Minibinder variants against an ABM domain-containing protein

The target is an ABM domain-containing protein, or one domain of it. Its site consists of a helical surface and a neighboring strand.

Target sequence: MNHAIRVVAILQAKPGKAAELEAVLKAAVVPSRQEACCHEYTLHVDRENPGRFVFIETWSDMDAIERHRVTQHYGIMGAAAADLVQDKQVLLLNEVPGQ

Starting binder, 94 residues: GRVERFIRLSKEAAEYAKALIRKLRRELKEAQRNGASSEADVAQARSNYNIAKGYHSYQMDALKEAQAIARRARARGGEDEQLQRELEDLLKKP

Predicted complex (target, then binder):
Amino acid sequence: MNHAIRVVAILQAKPGKAAELEAVLKAAVVPSRQEACCHEYTLHVDRENPGRFVFIETWSDMDAIERHRVTQHYGIMGAAAADLVQDKQVLLLNEVPGQ
Amino acid sequence: GRVERFIRLSKEAAEYAKALIRKLRRELKEAQRNGASSEADVAQARSNYNIAKGYHSYQMDALKEAQAIARRARARGGEDEQLQRELEDLLKKP
Repeated sequence: MNHAIRVVAILQAKPGKAAELEAVLKAAVVPSRQEACCHEYTLHVDRENPGRFVFIETWSDMDAIERHRVTQHYGIMGAAAADLVQDKQVLLLNEVPGQ
Repeated sequence: GRVERFIRLSKEAAEYAKALIRKLRRELKEAQRNGASSEADVAQARSNYNIAKGYHSYQMDALKEAQAIARRARARGGEDEQLQRELEDLLKKP
């Protein structure tokens, strides 16, 4: 996994929308894991905020992330989530060397 | 370069979304006309159609942003590093 890119995507559901948002986000997990350059794609919920969901993802390179952003399952997830999400933040991360 | 490749991929995604809208509109109309369709079947078909319209709108917005990045890069002399950074920033957006 050297030089792979880790992604942390954080999504805050609107009030009363957490269960619906969870279902929408979960539907993208299996199709995303099936992308050739996806090494990890997992969905989590914040232990202290049950409406805050976090994707933890690992991709081979930026090209893989670009392809992911134009897949049908990514686009459908984004469209379905648009009215359910209050706030979203995406971090693209390089691992700090020497660990 | 990479921005131009992303623009091409985004155009292809937008065209796919248009085809999907057409397909799901036909499916919604069929569900509405079919006496055997339940209310739940019609509601699901309507939801699928509305989601496809949102998907197309999302892809068009992403395409417009990528094209703007390319225009700014050309104005700055077209350095590949600047294009890569601006594309990365686009990928961080919802």

All structures and outcomes here are predictions from modelled interfaces, not measurements. Each variant is built on and compared with the reference, the best design so far. Residues belong to the binder unless marked as the target's.

1. Problem: Does Y55L+L91N enhance binding to the target? Solution: No, it reduces predicted binding. The mutations lie in helices 2 and 3, respectively. Neither the start nor the variant can be placed reliably on the target, so contacts offer no explanation.

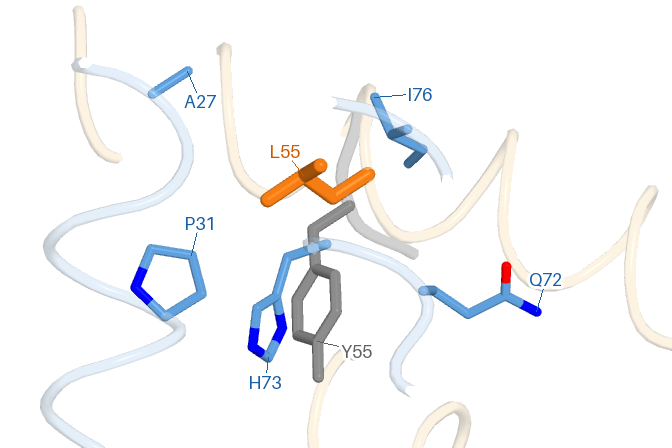
Y55L is shown near target A27, P31, Q72, H73 and I76, with the old binder overlaid on the new pose (old side chain gray, new orange, target blue). The close-ups each come from a single predicted structure, whose polar contacts are dashed; the text counts only contacts that most of the models share.

2. Problem: Does L91E leave the target bound more firmly than the reference does? Solution: No, less firmly, by prediction. An acidic side chain replaces a hydrophobic one in helix 3, but the pose remains too uncertain to interpret.

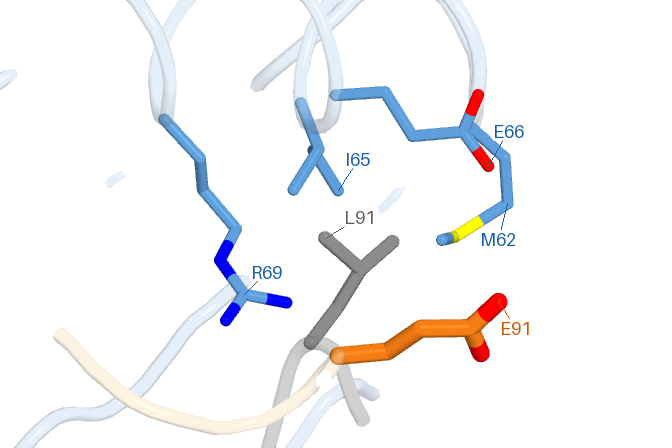
L91E is shown with target M62, I65, E66 and R69.

3. Problem: If we introduce P94M, should we expect the binder to improve? Solution: Yes, a large improvement is expected. A well-defined pose appears, with M94, in the terminal loop, resting against target R69 and making backbone hydrogen bonds to target Y74 and K88. Proline is rigid and lacks an amide hydrogen, so methionine may fit this spot more readily. This variant becomes the reference.

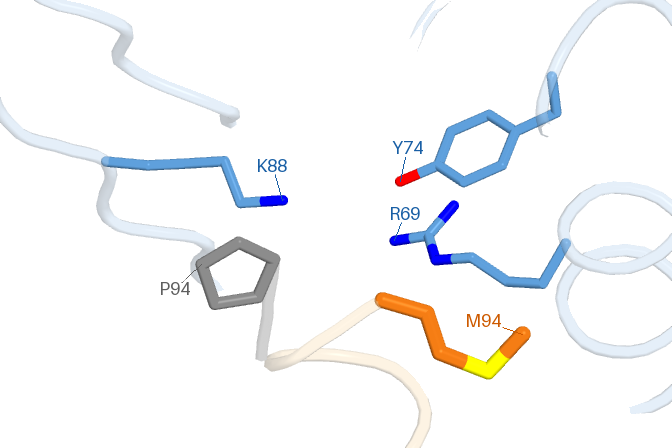
P94M is shown with target R69, Y74 and K88.

4. Problem: Does L91F make the binder–target association less stable? Solution: Yes, the modelled association becomes far less stable. L91 lies against target E66 and R69. Phenylalanine keeps the backbone hydrogen bond to target R69 but shifts its packing to target M62 and E66, while binder F6 loses contact with target E66. The ring is probably too bulky here.

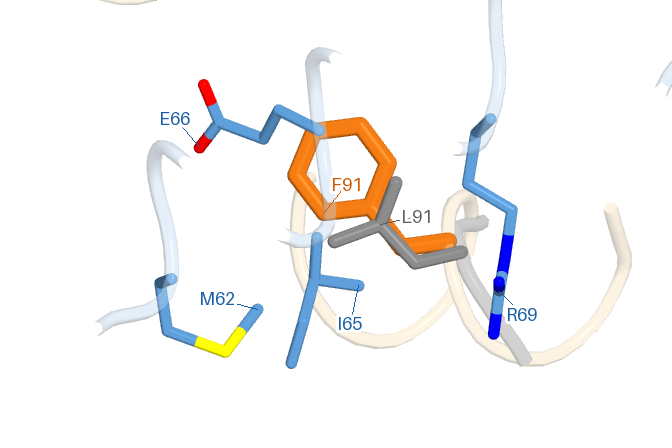
L91F is shown with target M62, I65, E66 and R69.

5. Problem: True or false: L9F+L91D would cost the binder some binding. Solution: True, much of the predicted binding is lost. In the reference, L9 of helix 1 touches target V70 and L91 meets target E66 and R69, whereas the variant has no dependable pose. Aspartate near target E66 may be repelled, but the two mutations' effects cannot be separated.

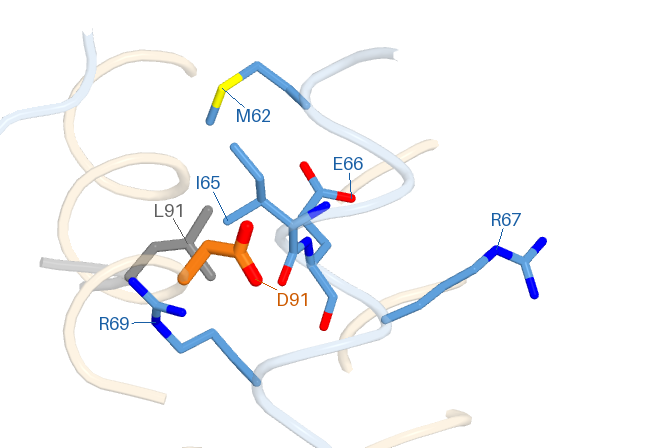
L91D is shown with target M62, I65, E66, R67 and R69, the variant overlaid on the earlier design's pose.

6. Problem: Does L9M enhance binding to the target? Solution: No, predicted binding is essentially unaltered. Methionine keeps the contact with target V70 and also reaches target E66 and R67, while binder R2 gains a salt bridge to target D63. The added contacts bring no clear benefit, and L9 stays.

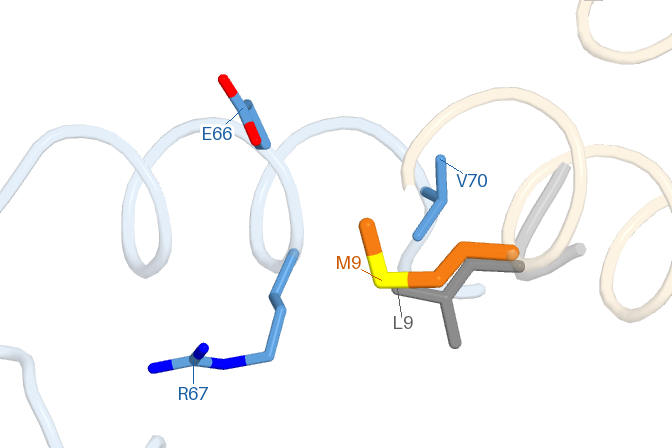
L9M is shown with target E66, R67 and V70.

7. Problem: Is the target bound more firmly with M94V than with the reference? Solution: No, far less firmly in the model. Valine retains the packing against target R69 and the backbone bonds to target Y74 and K88, but binder Y55 parts from target I76. A short, branched side chain may seat the binder differently, though the local contacts do not explain so large a drop.

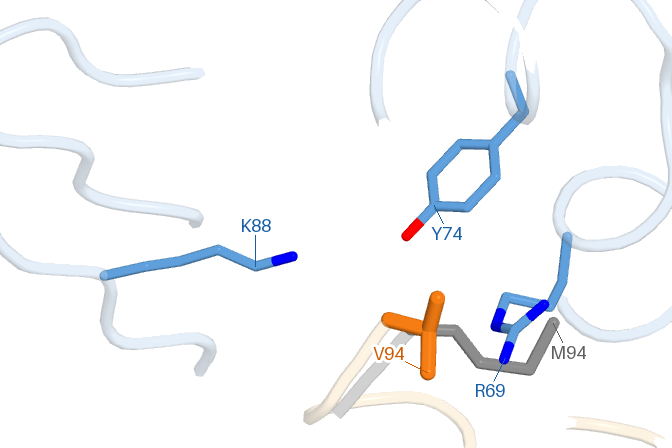
M94V is shown with target R69, Y74 and K88.

8. Problem: If we introduce E30R, should we expect an improvement? Solution: No, expect no meaningful change. This helix 1 position makes no lasting contact with the target as either residue, which probably explains why reversing its charge matters little.

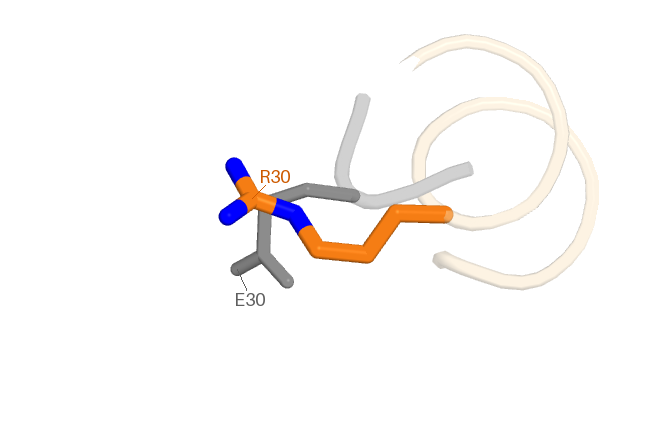
E30R is shown with no target residue near enough to draw.

9. Problem: Does Y16R make the association less stable? Solution: No, it is predicted to become more stable. In helix 1, tyrosine's packing against target Q72 gives way to a hydrogen bond from arginine to the backbone of target V70, and binder F6 gains contact with target R69. The benefit could come from removing the ring as much as from the new bond. Y16R joins the reference.

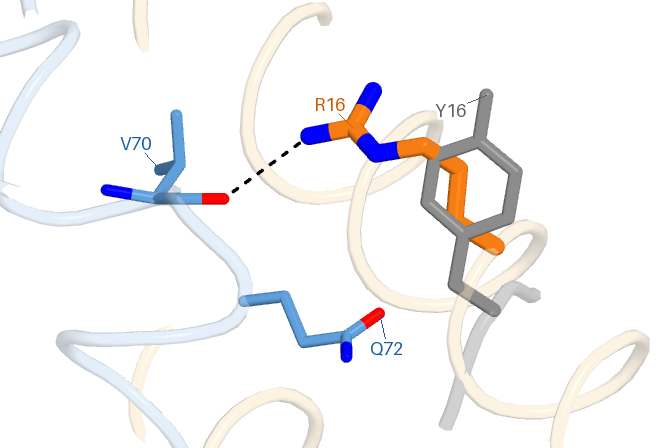
Y16R is shown with target V70 and Q72.

10. Problem: True or false: L91A would cost the binder some binding. Solution: True, and the computed loss is large. Alanine keeps the backbone bond to target R69 but no longer packs against target E66 and R69. Binder F6 also loses target R69 and binder Y58 loses target G78 and A79, although binder I51 gains target A80. Together with L91F, this suggests a space that suits leucine's size and shape.

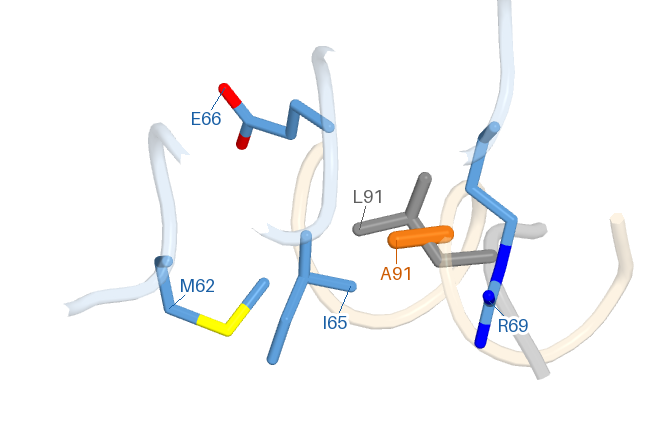
L91A is shown with target M62, I65, E66 and R69.

11. Problem: Does R5K enhance binding to the target? Solution: No, predicted binding is about the same. R5, in helix 1, rests on target D63 and forms salt bridges with target D63 and E66. Lysine keeps only the bridge to target D63, and both residues sit near the like charge of target R67. Either positive side chain seems adequate, and R5 stays.

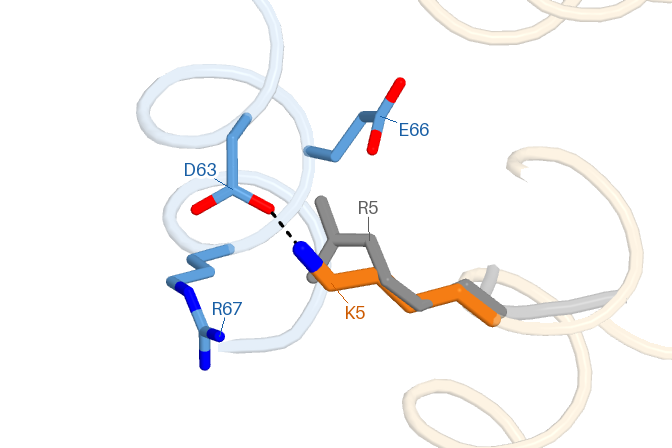
R5K is shown with target D63, E66 and R67.

12. Problem: Does Y55W+Y58N leave the target bound more firmly than the reference does? Solution: Yes, more firmly, by prediction. In helix 2, W55 keeps tyrosine's contacts with target Q72 and G75 but not I76. Y58 lies against target Y74, G75, G78 and A79, whereas N58 only grazes the last two. Binder I51 gains target A80, and binder F6 loses target R69. The helix may settle better, but neither mutation can be credited alone. Both enter the reference.

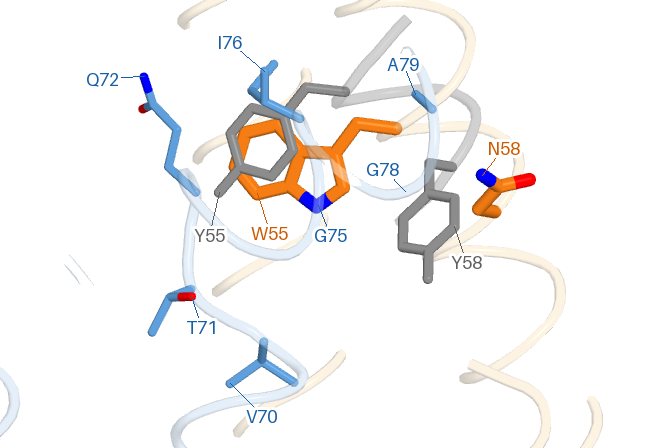
Y55W+Y58N is shown with target V70, T71, Q72, G75, I76, G78 and A79.

13. Problem: If we introduce R16E, should we expect the binder to improve? Solution: No, expect little change. Glutamate gives up the hydrogen bond to target V70 and finds no steady partner. That bond therefore seems dispensable, and the earlier gain may owe more to losing tyrosine. R16 stays.

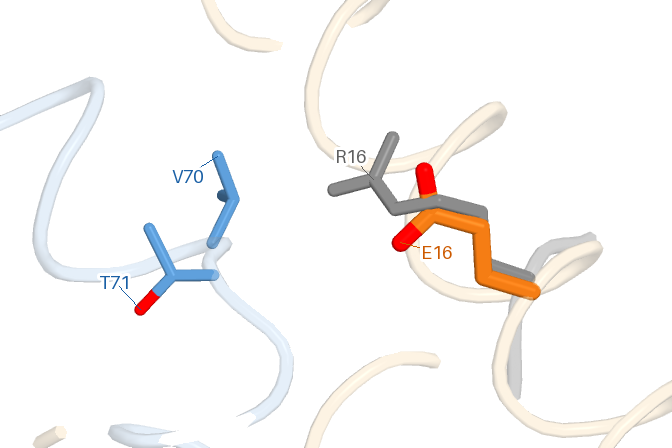
R16E is shown with target V70 and T71.

14. Problem: Does R5F+A13F make the association less stable? Solution: Yes, far less stable in the model. F5 touches target E66 but cannot form arginine's salt bridges with target D63 and E66. Further along helix 1, F13 meets target V70 as alanine does, while binder E88 loses target L92. Lost charge pairing, crowding at position 13, or both could be responsible.

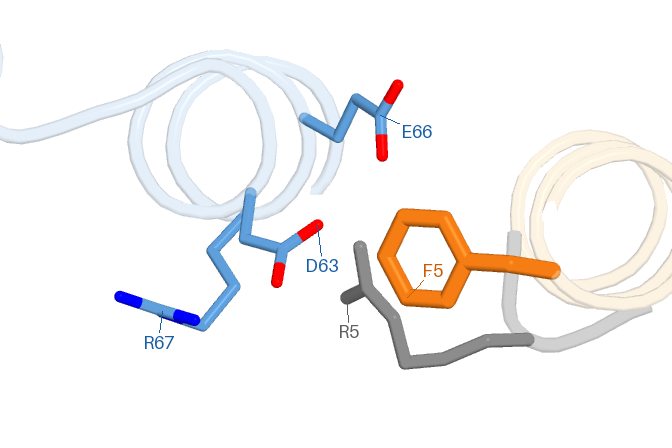
R5F is shown with target D63, E66 and R67.

15. Problem: True or false: A52I would cost the binder some binding. Solution: False, predicted binding is retained at about the same level. In helix 2, alanine only brushes target I76, while isoleucine packs against it. There seems to be room for the extra bulk but no reward, and A52 stays.

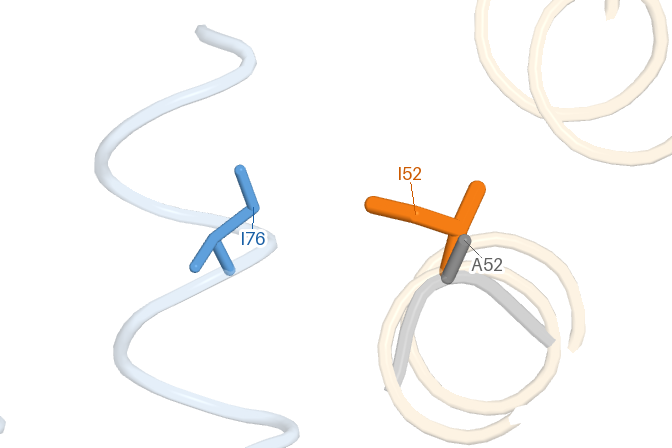
A52I is shown with target I76.

16. Problem: Does K92W enhance binding to the target? Solution: No, it reduces predicted binding. K92, in helix 3, lies along target V90 and L92, but tryptophan meets only the latter. Packing is also lost between binder R2 and target E66, and between binder E88 and target L92. A slender, flexible chain may follow this strand better than a broad ring.

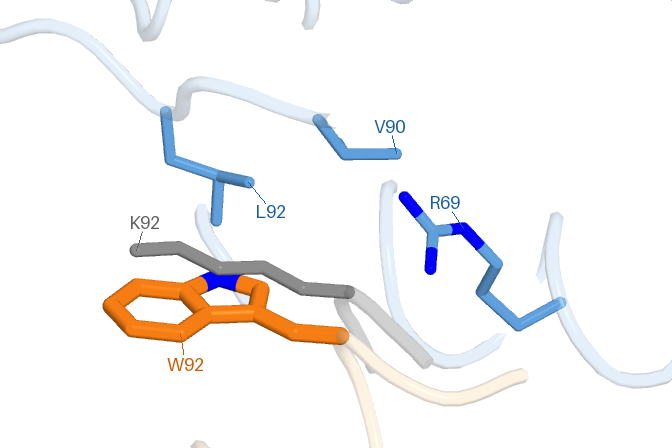
K92W is shown with target R69, V90 and L92.

The best design overall carries Y16R+Y55W+Y58N+P94M. It has a confidently modelled interface and is predicted to bind far better than the start.

Final sequence: GRVERFIRLSKEAAERAKALIRKLRRELKEAQRNGASSEADVAQARSNYNIAKGWHSNQMDALKEAQAIARRARARGGEDEQLQRELEDLLKKM

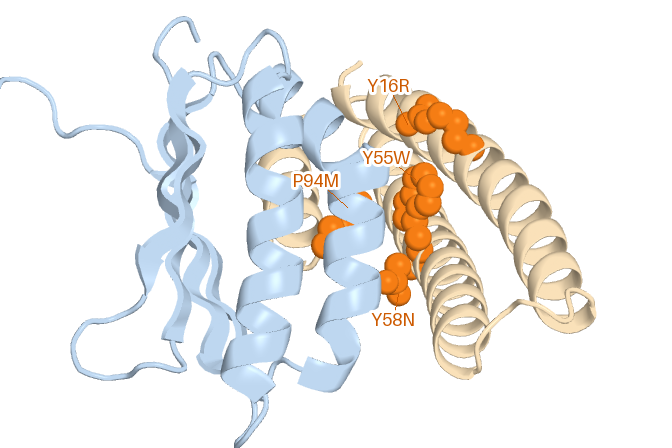
The whole final complex is shown with the target pale blue, the binder pale orange and side chains that differ from the start as orange spheres.

Against this target, the predictions favor a closely fitted C-terminal end: leucine at 91 against target E66 and R69, lysine at 92 along target V90 and L92, and methionine at 94 against target R69, with backbone bonds to target Y74 and K88.

In helix 1, they favor a positive residue at 5 facing target D63, leucine or methionine at 9 beside target V70, and arginine over tyrosine at 16, where glutamate does about as well as arginine. In helix 2, they favor W55 paired with N58, with W55 on target Q72 and G75 and binder I51 on target I76, A79 and A80.

The predictions argue against alanine, phenylalanine or glutamate at 91, tryptophan at 92, and proline or valine at 94. They also disfavor Y55L+L91N, L9F+L91D and R5F+A13F, each judged only as a pair.